Biochemist: The site centres on a target arginine whose backbone pairs with a binder loop. The target is an HTH-like domain-containing protein from Alphaproteobacteria: MRLEDAAKALRAMYDDPATGKAVSIHLFGIRYADSLKGMPLEEIVIRAGLPKSYQTEVRKGINLARHVVEK

The starting nanobody, numbered sequentially, is: QVQLQESGGGLVMTGGSLRLSCAVSGRISSLAIIAWFRQAPGKEREFVSGMDLIVGITYSADSVKDRFTISRDKTKNTVYLQMNSLKPEDTAVYYCAAALRATDDEERLLRRADYWGQGTQVTVSS

Predicted structure:
Amino acid sequence: MRLEDAAKALRAMYDDPATGKAVSIHLFGIRYADSLKGMPLEEIVIRAGLPKSYQTEVRKGINLARHVVEK
Amino acid sequence: QVQLQESGGGLVMTGGSLRLSCAVSGRISSLAIIAWFRQAPGKEREFVSGMDLIVGITYSADSVKDRFTISRDKTKNTVYLQMNSLKPEDTAVYYCAAALRATDDEERLLRRADYWGQGTQVTVSS
């Protein structure tokens, strides 16, 4: 996954009015957990036009993905 | 909860075209990816084309990338597979699949797809 595409995905999810702002960042981390392995989370957040501290919320979402049970 | 329904399959001559549809019902907003797979008789199910529903990025297997195009109509919650220049080796049952998580690894997508349609038969005659 390219850095630019990750930032676009985060921005698109953040701007979705159907989802709360904090929840959208966690959902981004959950949905893209596999694709985000080894990627620079701070740079992704900055490129999405968000405060760099939001990388912590993305990391929480990535961690939560480990606890979702496969069907 | 999501349901997928394929349509548009049928019999077509070599060199012809078909457009498959995958109608999505339920919580489409929870999906990260929709993709097409196909399975010919006696063969394993293989990836054809996929779309990231959040950013709109598409990707296709090398064998079809110049002939098949995946697209989406957001107003109808439908994903399409436009198949041009069809060959007898394209004969298969075509399946729509969807996943809650994004991946660009087609083998992982096959194993981890959360929803599957029932399939639609495409037959390409000489």

Structural biologist: Nothing here is measured; structures and outcomes alike are predictions. That arginine, Arg31, hydrogen-bonds with binder Ser29 in CDR1 and Ala102 in CDR3, while CDR2 covers a helical patch around target Ala9 and Tyr32.

Biochemist: The first round is V55I/L100K. Binder Val55 in CDR2 rests on target Lys8 and Ala9; Leu100 in CDR3 grazes Arg31. Does binding get worse or better?

Structural biologist: Better, the prediction says, making this the running best. Ile55 also reaches target Asp5, while Lys100 still only grazes Arg31. Broader packing may help, but neither substitution is isolated.

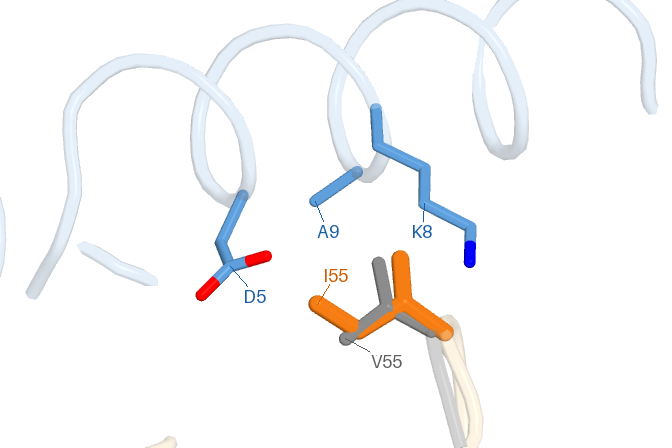
V55I beside target Asp5, Lys8 and Ala9, with the old side chain gray, the new one orange and target residues blue. Here and below, any dashes link polar atoms that lie close in one sampled model; the discussion ignores those that don't recur across predictions.

Biochemist: What happens with R101F/T103E in CDR3? Arg101 lies against target Arg31 and Ala65, hydrogen-bonding to the latter's backbone; Thr103 brushes Ser35.

Structural biologist: Predicted binding gets far weaker, and no reliable pose emerges. Phenylalanine cannot donate arginine's hydrogen bond, though Glu103 may share the blame.

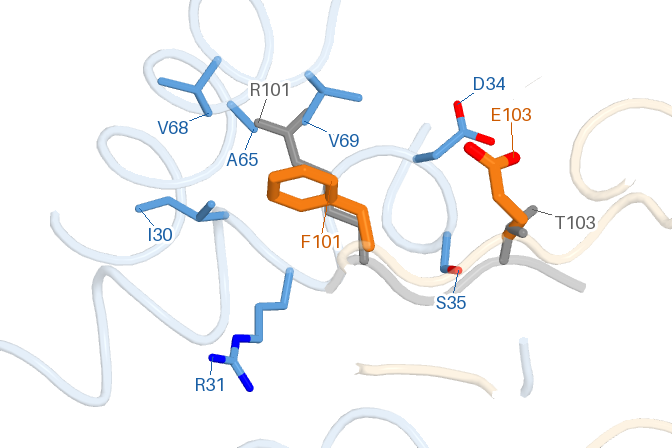
R101F/T103E near target Arg31, Asp34, Ser35 and Ala65.

Biochemist: Is binding better after K100G/R108E? These CDR3 residues lightly touch target Arg31 and Asp34, respectively.

Structural biologist: No, it is predicted to be worse. Binder Ala102 gains a backbone hydrogen bond to target Ser35, but Glu108 sits near Asp34, inviting repulsion. Glycine may also loosen the loop.

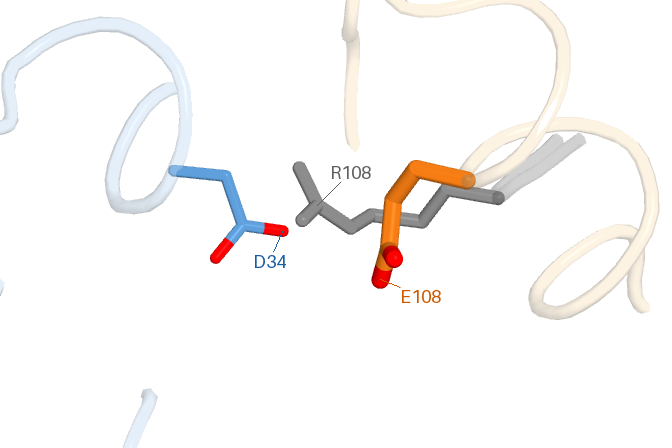
R108E beside target Asp34.

Biochemist: Does L31Y/I57Q make a better binder? Binder Leu31 in CDR1 skims target Arg31, and Ile57 in CDR2 rests on Asp5.

Structural biologist: No, a far worse one in the model, without a dependable pose. Tyrosine's bulk or glutamine's polarity could be responsible.

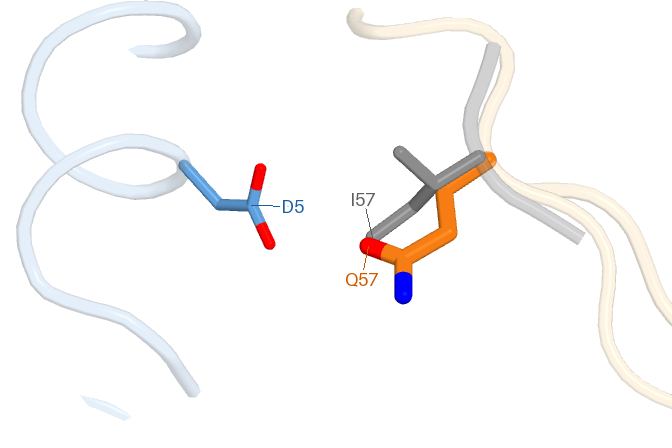
I57Q beside target Asp5.

Biochemist: Binder Ser29 bonds to target Arg31 through its backbone. Is S29R worse or better?

Structural biologist: Better, as predicted, and it becomes the running best. Arg29 keeps that bond and adds a salt bridge to target Asp16, the likely benefit. Binder Lys100 and Arg101 also gain hydrogen bonds to the backbones of target Glu70 and Val68, respectively.

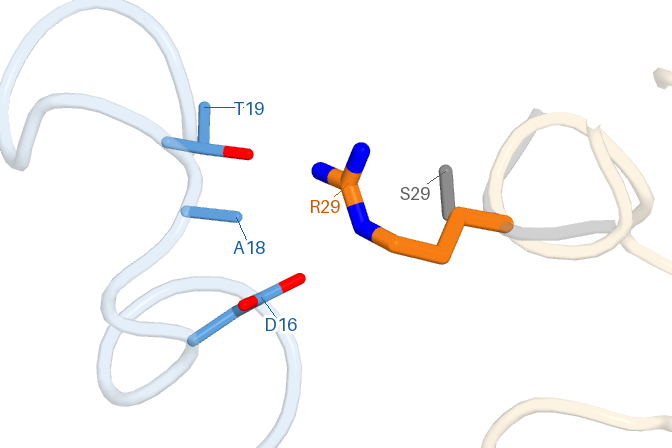
S29R near target Asp16, Ala18 and Thr19.

Biochemist: What happens if we go with T103P/R108E, where the old residues skim target Ser35 and Asp34?

Structural biologist: Modelled binding weakens greatly. Glu108 has no stable contact, although binder Pro103 and Ala102 form backbone hydrogen bonds to Ser35, and Arg27 packs against target Lys71. Those gains don't explain the drop; proline may strain the loop.

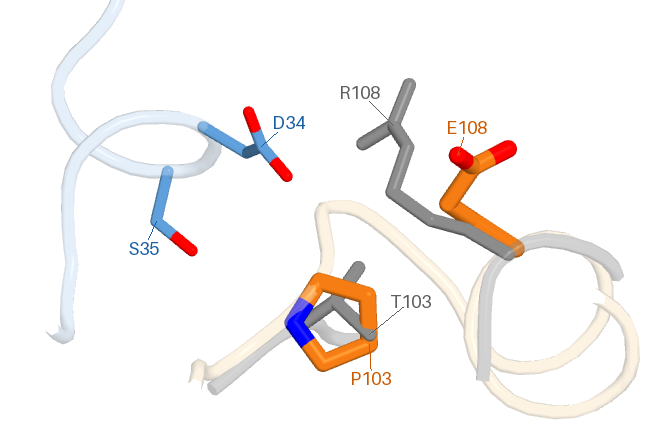
T103P/R108E near target Asp34 and Ser35.

Biochemist: Is binding better after D52Y/R101P, or not? Asp52 in CDR2 hydrogen-bonds to target Tyr32; Arg101 bonds to the backbones of Ala65 and Val68.

Structural biologist: It is predicted to be far worse, with no trustworthy pose. Both substitutions remove hydrogen-bonding side chains, so either could be decisive.

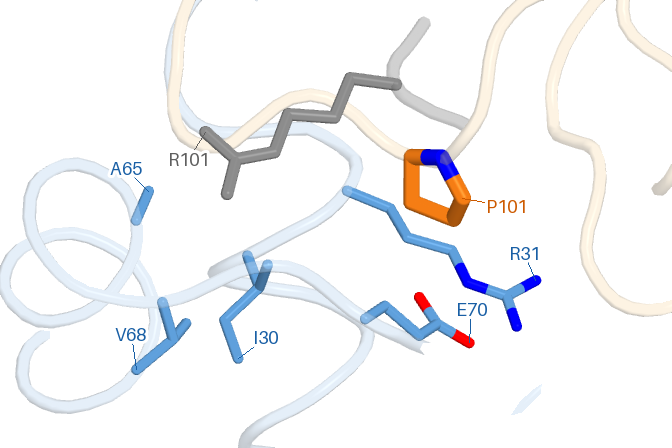
R101P, overlaid on the earlier design's pose, near target Arg31, Ala65, Val68 and Glu70.

Biochemist: Ser30 in CDR1 brushes target Arg31, Glu70 and Lys71. Does S30F make a better binder?

Structural biologist: A worse one, by prediction. Phe30 brushes only Arg31, and binder Arg101 stops packing against that residue. The ring may be too bulky here.

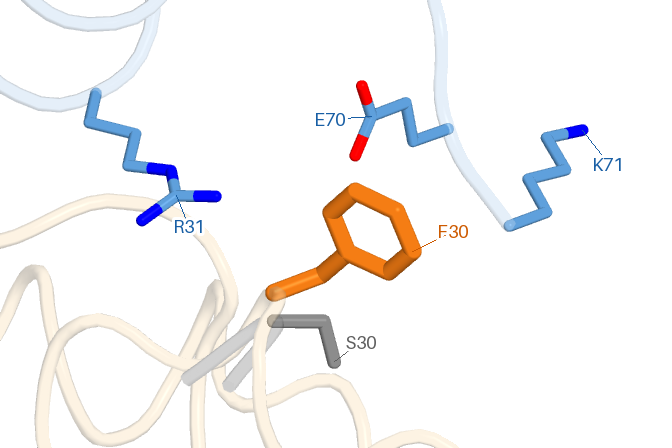
S30F near target Arg31, Glu70 and Lys71.

Biochemist: Lys100 hydrogen-bonds to target Glu70's backbone, and Asp104 in CDR3 grazes Met1. Does K100E/D104G make binding worse or better?

Structural biologist: Worse, the model suggests. Glu100 merely grazes target Arg31, and Gly104 Ser35. Glutamate cannot donate lysine's bond, a plausible cost, though the glycine may contribute.

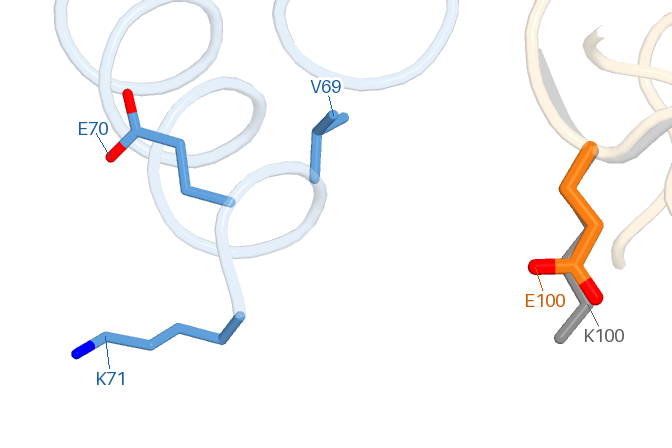
K100E near target Val69, Glu70 and Lys71.

Biochemist: What happens with R27N? Arg27 in CDR1 only just reaches target Lys71.

Structural biologist: Predicted binding is roughly unchanged, so the running best stands. Asn27 has no lasting contact, suggesting that light touch contributes little.

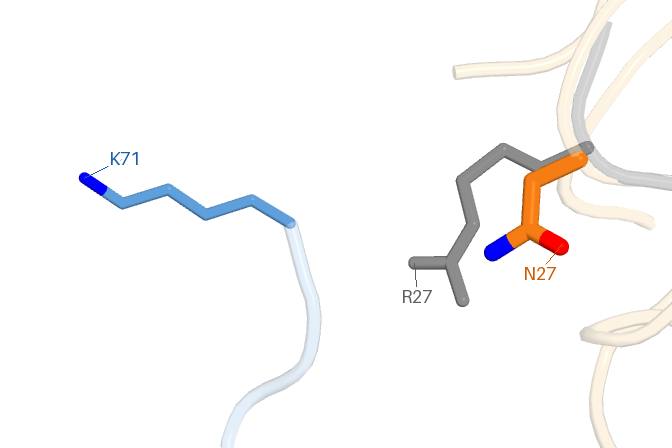
R27N near target Lys71.

Biochemist: Is binding better after I54Q/R101Q? Ile54 in CDR2 nestles against target Ala9, Met13 and Tyr32; Arg101 holds Ala65 and Val68.

Structural biologist: No, computed binding is far worse, and the pose is uncertain. Glutamine probably suits that hydrophobic patch poorly and lacks arginine's reach, but the effects can't be separated.

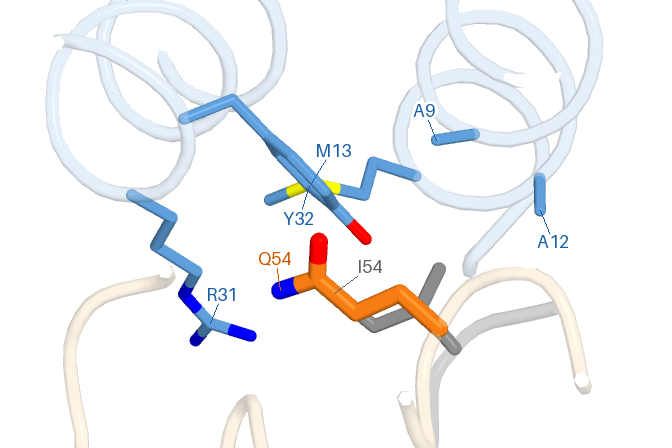
I54Q, overlaid on the earlier design's pose, near target Ala9, Ala12, Met13 and Tyr32.

Biochemist: Arg29 pairs with target Asp16 and bonds to Arg31. Does R29V make a better binder?

Structural biologist: No, a worse one is predicted. Val29 retains the backbone bond but loses the salt bridge, which supports charge pairing as arginine's advantage.

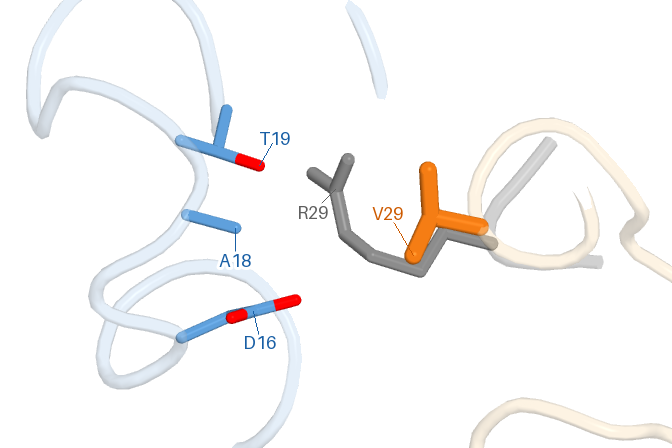
R29V near target Asp16, Ala18 and Thr19.

Biochemist: Is S30I worse or better, given binder Ser30's light contacts with target Arg31, Glu70 and Lys71?

Structural biologist: Better in the prediction, giving a new running best. Ile30 touches the same residues just as lightly, so contacts don't explain it. Perhaps a branched side chain steadies CDR1 without phenylalanine's crowding.

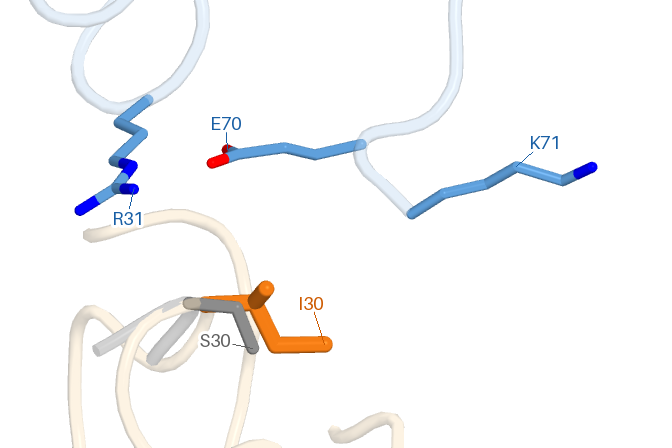
S30I near target Arg31, Glu70 and Lys71.

Biochemist: What happens with R27G/D104W? Arg27 now hydrogen-bonds to target Lys71's backbone, and Asp104 to Met1's, also packing there.

Structural biologist: Binding is expected to fall sharply. Neither replacement keeps a steady contact, although binder Ala102 bonds to target Ser35. The earlier tolerance of Asn27 casts suspicion on tryptophan, but glycine could destabilize CDR1.

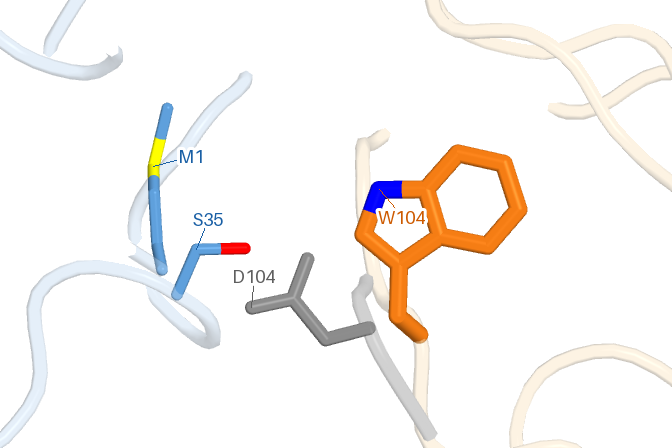
D104W near target Met1 and Ser35.

Biochemist: Is binding better after R108I/A113V in CDR3? Arg108 now packs and forms a salt bridge with target Asp34; Ala113 has no stable contact.

Structural biologist: Better, yes, as modelled, and both substitutions enter the running best. Ile108 keeps the packing, Val113 stays off the target, and binder Ala102 bonds to target Ser35. That bond also appears in weaker designs, so the cause is unclear, but this salt bridge seems dispensable.

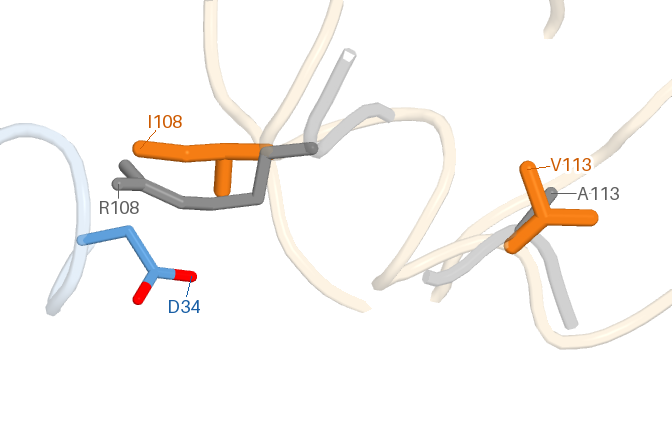
R108I/A113V with target Asp34.

Biochemist: Leu53 in CDR2 makes no steady target contact. Does L53W make a better binder?

Structural biologist: No, a worse one, the model says. Trp53 makes none either. Binder Ile30 gains packing on target Lys71, but binder Arg101 and Ile108 lose theirs on Arg31 and Asp34, and the Ser35 bond disappears. The large ring probably shifts the loops.

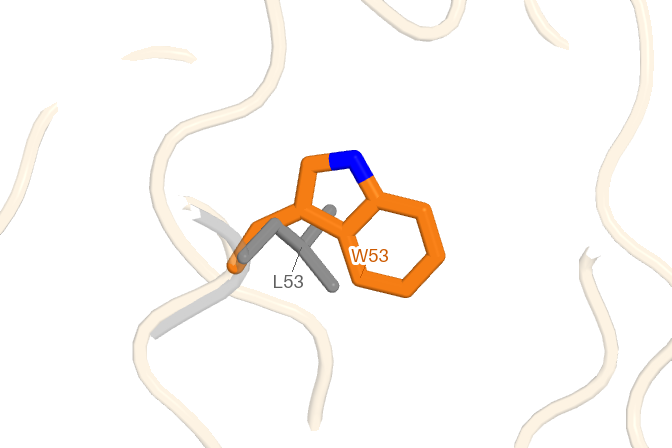
L53W, with no target residue close enough to draw.

Biochemist: Binder Ile30 brushes target Arg31, Glu70 and Lys71; Arg112 in CDR3 forms a salt bridge with Asp34. Is I30T/R112T worse or better?

Structural biologist: Worse, by prediction. Thr30 keeps the light contacts, while Thr112 loses touch with the target. The missing salt bridge is a likely cost, though losing isoleucine may matter too.

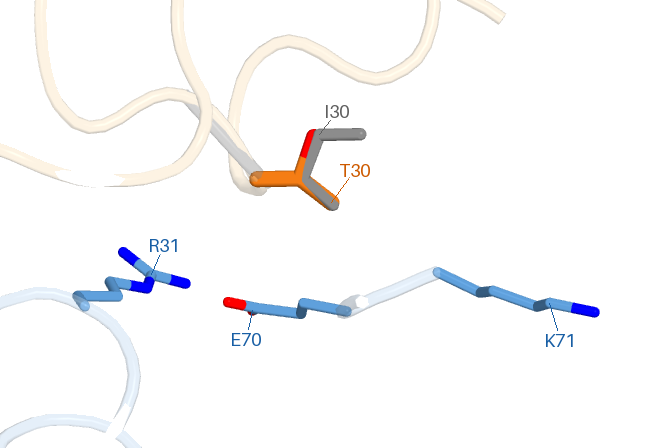
I30T near target Arg31, Glu70 and Lys71.

Biochemist: Which design is best overall?

Structural biologist: The one carrying S29R/S30I/V55I/L100K/R108I/A113V, predicted to bind far better than the start, with a confidently modelled interface: QVQLQESGGGLVMTGGSLRLSCAVSGRIRILAIIAWFRQAPGKEREFVSGMDLIIGITYSADSVKDRFTISRDKTKNTVYLQMNSLKPEDTAVYYCAAAKRATDDEEILLRRVDYWGQGTQVTVSS

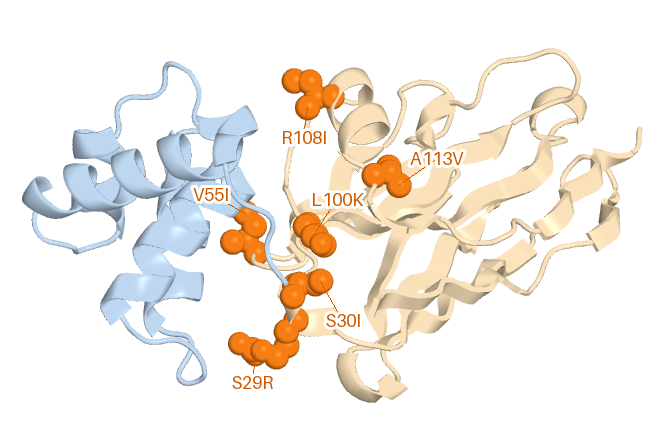
The final complex, target pale blue and binder pale orange, with side chains that differ from the start as orange spheres.

Biochemist: What does this target want from a binder?

Structural biologist: The predictions favor arginine at binder position 29, facing target Asp16, and isoleucine at 30; single substitutions support both. Evidence elsewhere comes mostly from paired changes. It favors isoleucines at binder 54, 55 and 57 over the helical patch, Asp52 bonding to target Tyr32, and Ala102 pairing with Arg31's backbone. Binder Lys100 and Arg101 supply long hydrogen-bond donors for the backbone at target Glu70, Ala65 and Val68, while binder Asp104 reaches Met1. At target Asp34, the model favors charge from binder Arg112 and packing from Ile108.

Avoid large rings at binder 30 and 53, and be wary of glutamate at 100 or 108, polar replacements for the CDR2 isoleucines, and any change to Arg101: every variant lacking it loses a reliable predicted pose.